# Nanobody recognition of Arabidopsis small ubiquitin-related modifier 2

A helical lysine, ringed by acidic side chains of the starting nanobody, marks the site on the target, small ubiquitin-related modifier 2 from Arabidopsis thaliana. Beside it runs a hydrophobic groove between helix and strand.

Target: MSATPEEDKKPDQGAHINLKVKGQDGNEVFFRIKRSTQLKKLMNAYCDRQSVDFNSIAFLFDGRRLRAEQTPDELEMEDGDEIDAMLHQTGGGAKNGLKLFCF

Starting binder: QVQLQESGGGLVQPGGSLRLSCAASGFTFSFLQQSWVRQAPGEGREWVSTIDVDEEFEYYADSVKGRFTIARDNVKNTLYLLMDSLKSDDTAVYYCARRGSYGSGYVYWGQGTQVTVSS

Computed backbone of the complex, before any changes:
């Protein structure tokens, strides 16, 4: 019995997009998120999965820093778009040899 | 009392598919975060996927992206994991788990269901 429900619920058309968050350590997390959802949910989930403090990561889209209250709709994000997650200043500097590049 | 019960595991050939279910009973409140976590023999637990209870967003580990889909039926209070293109590396006991907020530990865990991918 390989029944897949055909009830994909009505609000799937343009309501969700797939976004990839790429860390500088090469780790990637893949999100499917509504275009109307504040990006803080994605940011919190990413930081939780990486076991890092929310304030230690800068999220960039198109070279611009994202704010937690912004939505994919406001930023005109499209399916398959990528967000860069970059460790920003932590007060201790990069003593472990990891260099962060602000591109 | 609160219980989570997984089902739908089994033996499958590489490239095959399975659908796991996690039925919840005894809950008097909803949890915001519901997840699948797996444990291969001799390994630690590995997070697989998480979904928000209101279905606003879901996210996946790199190892399963594009092959697994997490879903919920809020009426039945049941969590699903649709697994396609299964590989031998997917062999593990799969657990469902719930928590109320980010950063908190998972409060409730199921007993697990075995998935074996073997040629």
């Amino acid at each position: 019995m390989s029944a897949t429900p055909e009830e994909d619920k009505k609000p799937d058309q343009g309501a969700h997009i797939n976004l990839k968050v790429k860390g500088q350590d090469g780790n990637e997390v893949f999100f499917r998120i509504k275009r109307s959802t504040q990006l803080k949910k994605l940011m919190n989930a990413y930081c939780d999965r990486q076991s890092v403090d929310f304030n230690s990561i800068a999220f960039l889209f198109d070279g611009r820093r994202l704010r937690a209250e912004q939505t994919p709709d406001e930023l005109e994000m499209e399916d398959g778009d990528e967000i860069d997650a970059m460790l920003h200043q932590t007060g201790g500097g990069a003593k472990n040899g990891l260099k962060l590049f602000c591109f | 009392q609160v219980q989570l019960q997984e089902s739908g595991g089994g033996l499958v050939q590489p490239g095959g598919s399975l659908r796991l279910s996690c039925a919840a009973s005894g809950f008097t409140f909803s949890f915001l975060q519901q997840s699948w976590v797996r444990q291969a023999p001799g390994e630690g637990r590995e997070w697989v996927s998480t979904i928000d209870v209101d279905e606003e967003f879901e996210y996946y580990a790199d190892s399963v992206k594009g092959r697994f889909t997490i879903a919920r039926d809020n009426v039945k209070n049941t969590l699903y994991l649709l697994m396609d293109s299964l590989k031998s590396d997917d062999t593990a006991v799969y657990y469902c788990a719930r928590r109320g907020s980010y950063g908190s530990g998972y409060v409730y865990w199921g007993q697990g269901t075995q998935v074996t991918v073997s040629s």

All structures and outcomes here are model predictions, and experiments might show different effects on binding. Numbering is sequential along each chain and follows no antibody scheme.

Initially, binder Asp52, Asp54 and Glu56 of CDR2 surround that lysine, target Lys41. Binder residues 57 to 60 follow the strand, while CDR3 reaches target Asp48.

1. E58W, Y102Q and G103K replace a glutamate paired with target Arg32, a tyrosine lying against the helix and a glycine whose backbone bonds to target Asp48. The design ranks far worse than the start, which remains the incumbent. No reliable complex emerges, so the cause cannot be traced to any one replacement.

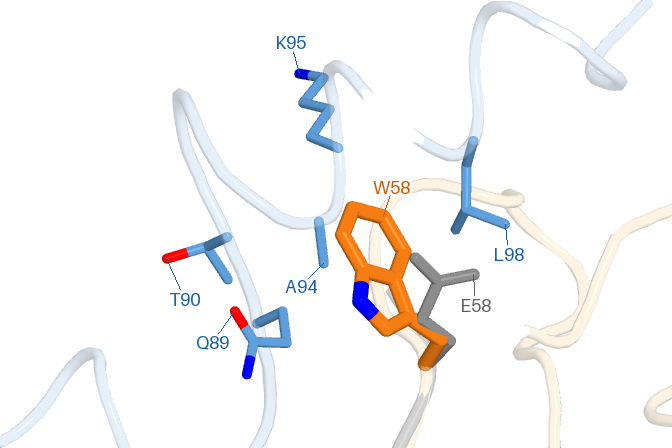
E58W with the old binder overlaid on the new pose, showing the old side chain in gray, the new in orange, and target Gln89, Lys95 and Leu98 in blue. Dashes in these pictures mark polar contacts in a single prediction; some don't hold up in repeat predictions, and the text doesn't count them.

2. E55D, E56D and Y102S alter residues that respectively graze target His16, meet target Lys34 and Lys41, and rest on the helix. The ranking is essentially unchanged, and the incumbent stays. Binder Asp56 engages target His16 and Lys34, while Ser102 makes no lasting contact. The effects may be small or may cancel.

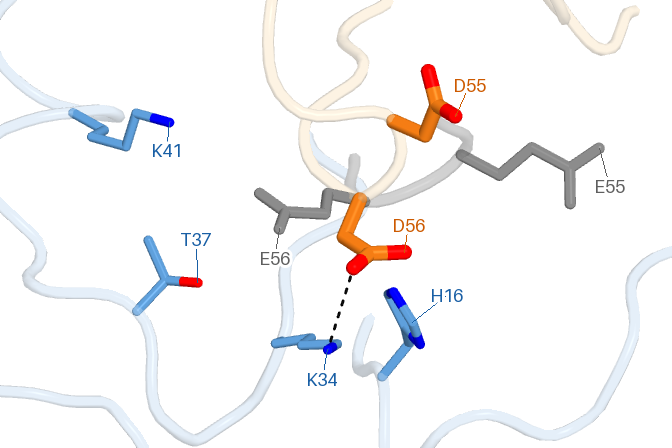
E56D and E55D with target His16, Lys34, Thr37 and Lys41.

3. E56D alone shortens the glutamate that leans on target Lys34 and pairs with Lys41. The modelled interaction gets stronger, and the replacement is kept. Binder Asp56 hydrogen-bonds to target His16 and moves its salt bridge to Lys34. The shorter acid probably fits this end of the strand better.

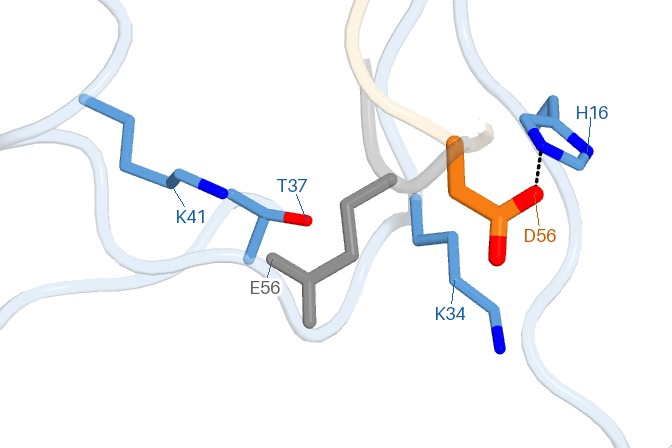
E56D with target His16, Lys34, Thr37 and Lys41.

4. D56G, F57A and Y102S remove that aspartate, the tyrosine on the helix, and a ring seated among target Phe31, Ile33, Lys41, Leu42 and Ala45. A large predicted loss rules them out. The binder adopts another pose, with neither Gly56 nor Ala57 in steady contact, plausibly because the acid and the groove's filling vanish together.

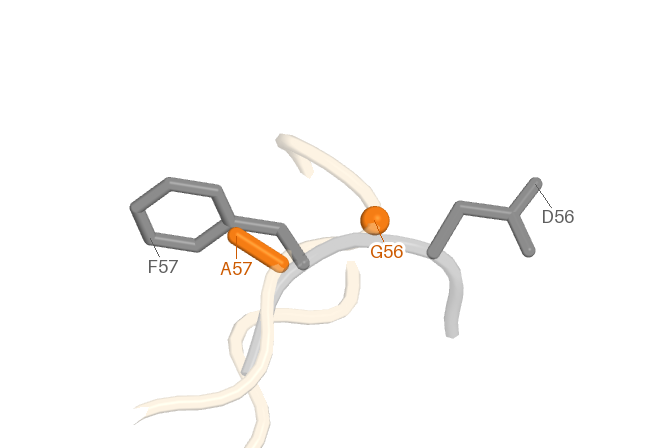
F57A and D56G, with the old binder overlaid on the new pose.

5. F57L puts a branched aliphatic side chain in place of that ring in the groove. The design ranks about level and is not adopted. Binder Leu57 keeps the ring's partners except target Ala45, suggesting that the groove does not require an aromatic residue.

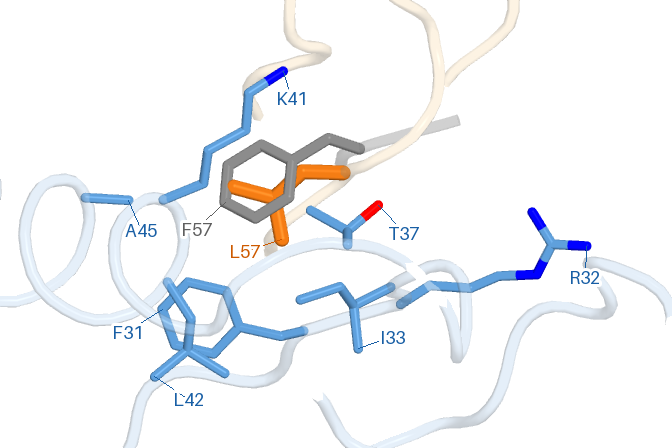
F57L among target Phe31, Ile33, Lys41, Leu42 and Ala45.

6. S30G, F57M and Y102S change a CDR1 serine without steady contacts, the groove residue and the tyrosine on the helix. The result is superior by the score and becomes the incumbent. Binder Met57 lies against target Phe31, Ile33, Lys41 and Leu42, while Gly30 and Ser102 are unengaged. Binder Asp56 now bonds to the backbone of target Lys34 and to Thr37, and pairs with Lys41 instead of Lys34. Flexible methionine may let the loop settle, although this step does not isolate its contribution.

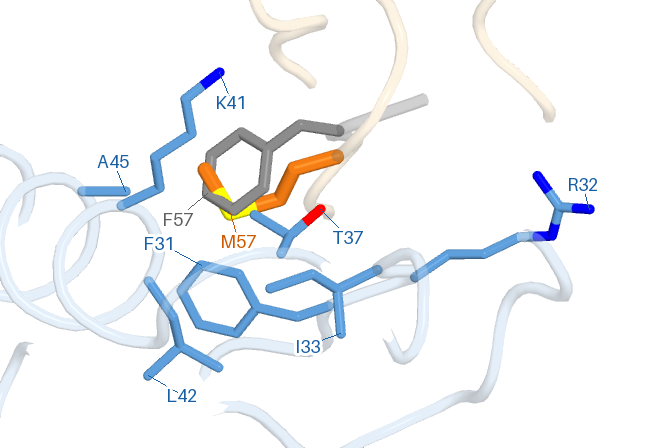
F57M with target Phe31, Ile33, Thr37, Lys41 and Leu42.

7. D56T, M57Y and Y59V replace that bonded aspartate, the methionine in the groove, and a tyrosine covering target Val29, Phe31, Ala45 and Arg49. The modelled interaction gets much weaker, and the incumbent stands. The binder cannot be placed with confidence; lost charge, crowding in the groove and reduced packing are all possible causes.

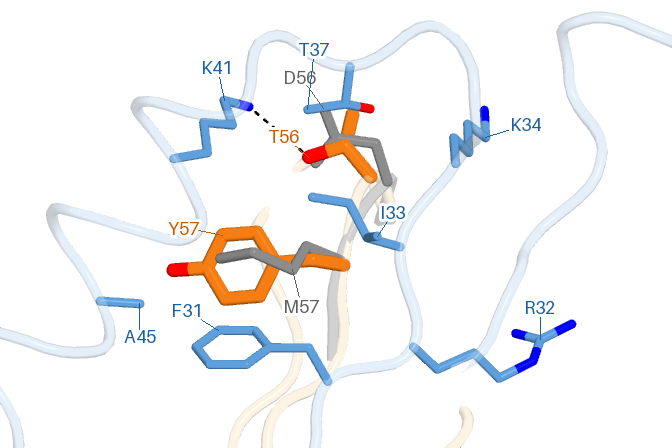
D56T and M57Y with target Phe31, Ile33, Lys34 and Lys41.

8. M57L alone changes the side chain touching target Phe31, Ile33, Lys41 and Leu42. It probably ranks worse and is set aside. Leucine reaches the same residues, but binder Asp52 no longer packs against target Lys41, and binder Arg99 loses its salt bridge to target Asp48. An unbranched chain may seat the binder more comfortably.

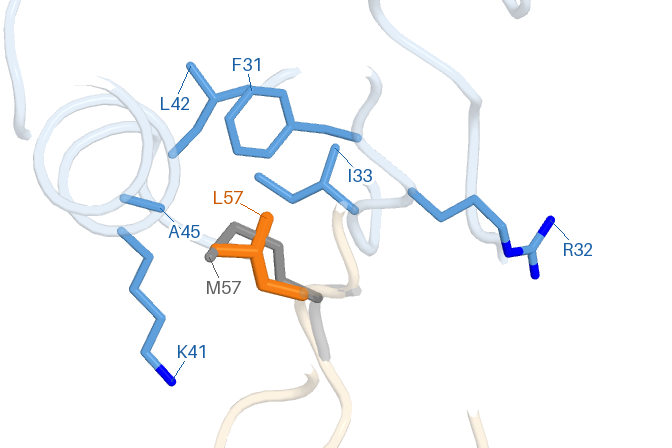
M57L among target Phe31, Ile33, Lys41 and Leu42.

9. M57L is combined with R99K, at the partner of target Asp48, and V107Q, at a position with no stable contact. The combination is inferior by the score and is dropped. Binder Leu57 and Lys99 preserve their predecessors' contacts, but Asp52 again loses its packing against target Lys41. Leucine may contribute, as step 8 suggests, though the other replacements cannot be excluded.

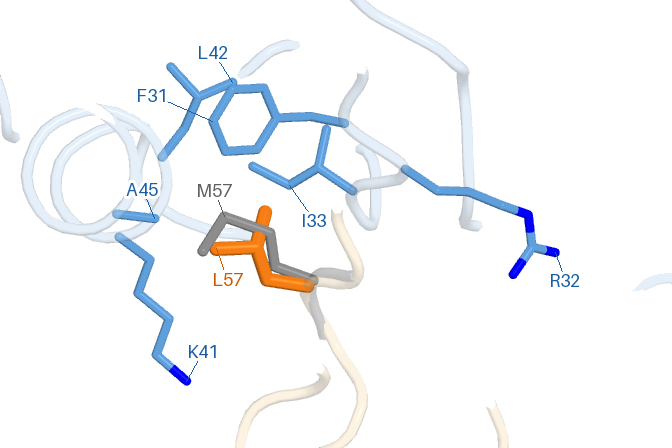
M57L near target Phe31, Ile33 and Leu42, with the old binder overlaid on the new pose.

10. F29S, L32Y and V107Q alter CDR1 and CDR3 residues that have no steady hold on the target. Neither a predicted gain nor a loss is evident, so the incumbent remains. The new side chains are equally unengaged, which probably explains the tolerance.

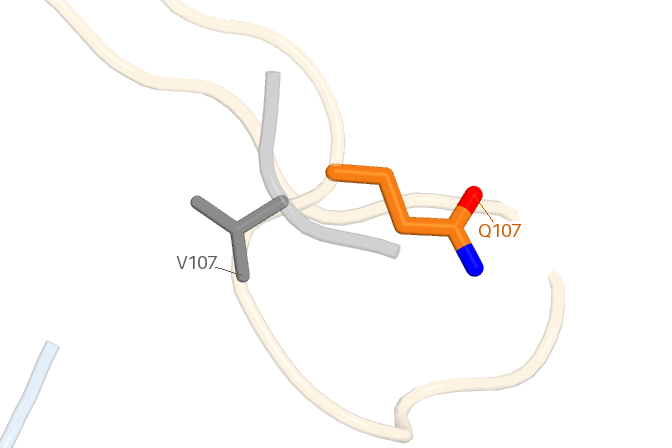
V107Q, with no target residue near enough to draw.

11. F31G and Y106F change binder aromatics without lasting contacts, while E55D shortens an acid that brushes target His16 and Lys34. A slight predicted gain carries all three forward. Their contacts stay much the same, and binder Arg99 comes near the like-charged target Arg49. Nothing in these contacts explains the improvement.

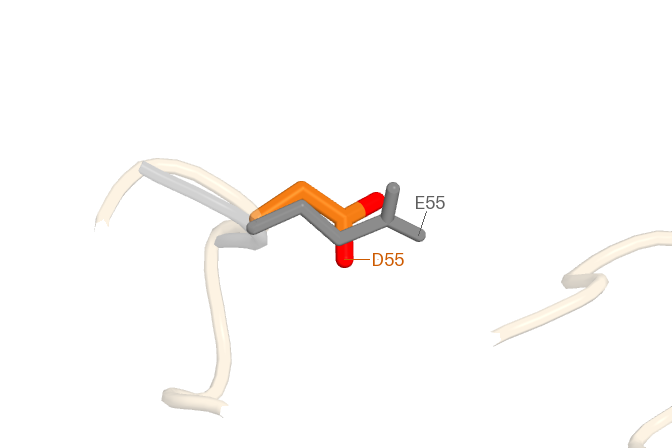
E55D, with the old binder overlaid on the new pose.

12. D55I, D56Y and E58G replace consecutive acids: the first grazes the target, the second bonds to its Lys34, Thr37 and Lys41, and the third pairs with its Arg32. The design is far inferior by the score and is discarded. No dependable pose is found, perhaps because so much negative charge is withdrawn from a basic surface.

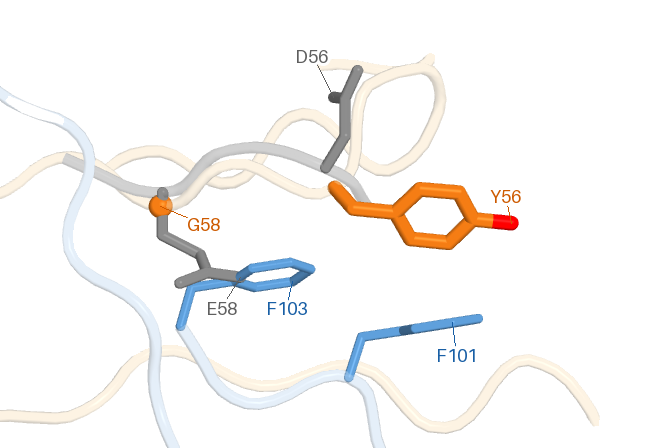
D56Y and E58G near target Phe101 and Phe103, with the old binder overlaid on the new pose.

13. L32Y, D56G and R99K change an unengaged leucine, the aspartate beside target Lys34, Thr37 and Lys41, and the arginine paired with target Asp48. The modelled interaction gets weaker, leaving the incumbent in place. Binder Lys99 keeps the salt bridge, but Gly56 only skims target Arg32, and binder Asp54 parts from target Lys41. Losing the aspartate's bonds is the likeliest cause, though it is not tested alone.

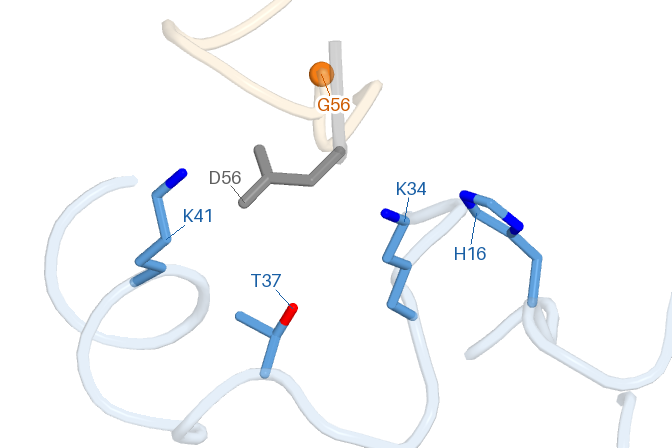
D56G with target His16, Lys34, Thr37 and Lys41.

14. D52A, D55W and M57T replace a partner of target Lys41, a peripheral acid and the methionine in the groove. The predicted loss is large, and none is retained. Without a trustworthy pose, one can only infer that a missing salt bridge and a small polar residue in a hydrophobic groove may both be costly.

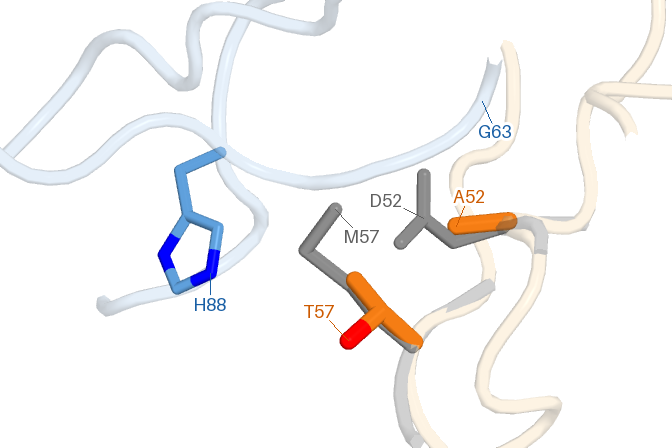
M57T and D52A near target Gly63 and His88, with the old binder overlaid on the new pose.

15. M57F and S102Y restore the original residues at the groove and at an unengaged CDR3 position, while E58A trims the partner of target Arg32. The design ranks worse and is not kept. In a shifted pose, binder Phe57 fills the groove, Tyr102 finds no steady partner, and Ala58 retains the backbone bond without the salt bridge. Binder Asp56 also loses its hydrogen bonds to target Lys34 and Thr37. Both the lost charge and the rigid ring may contribute.

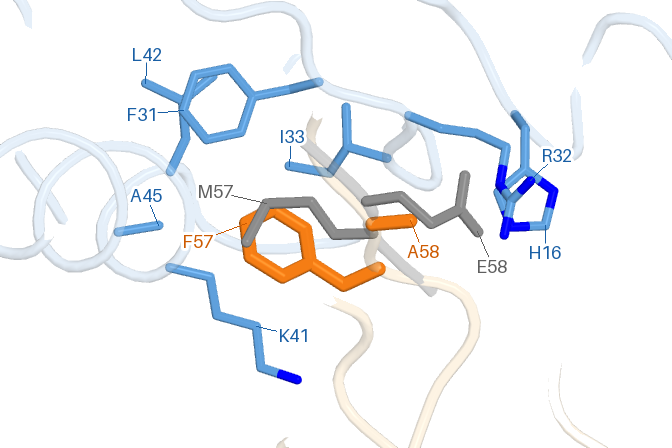
M57F and E58A with target Phe31, Arg32, Ile33 and Lys41.

The best design overall is that of step 11, carrying S30G, F31G, E55D, E56D, F57M, Y102S and Y106F. It ranks far better than the start, and its interface is predicted with confidence.

Final binder: QVQLQESGGGLVQPGGSLRLSCAASGFTFGGLQQSWVRQAPGEGREWVSTIDVDDDMEYYADSVKGRFTIARDNVKNTLYLLMDSLKSDDTAVYYCARRGSSGSGFVYWGQGTQVTVSS

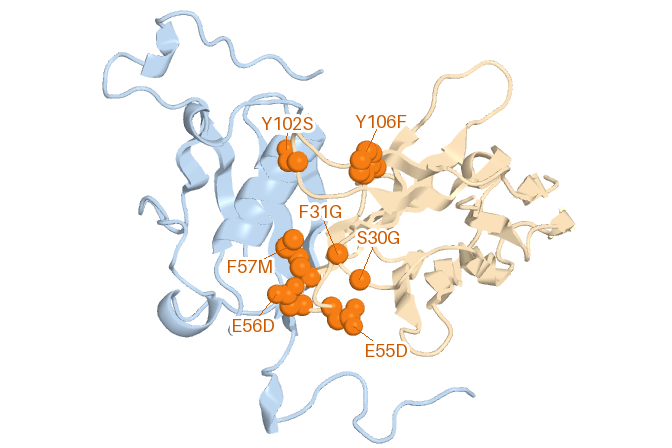
The final complex, with the target pale blue, the binder pale orange and side chains that differ from the start as orange spheres.

The predictions favor an interface carried by CDR2 and the adjoining framework. Binder Glu58 and Tyr60 pair backbone to backbone with target Arg32 and Phe30, while binder Trp47 and Tyr59 lay aromatic rings against target Val29 and Arg49. Acids suit binder positions 52, 54 and 56, around target Lys41, and position 58, opposite target Arg32; at 56, aspartate is preferred to glutamate. Binder position 57 calls for a sizeable hydrophobic side chain, with methionine probably the best of those tried, and a basic residue at 99 complements target Asp48.

CDR1 and binder positions 102 and 106 appear more permissive. The changes to avoid, although tested only in combinations, are stripping acids from CDR2 and placing small or polar residues in the groove.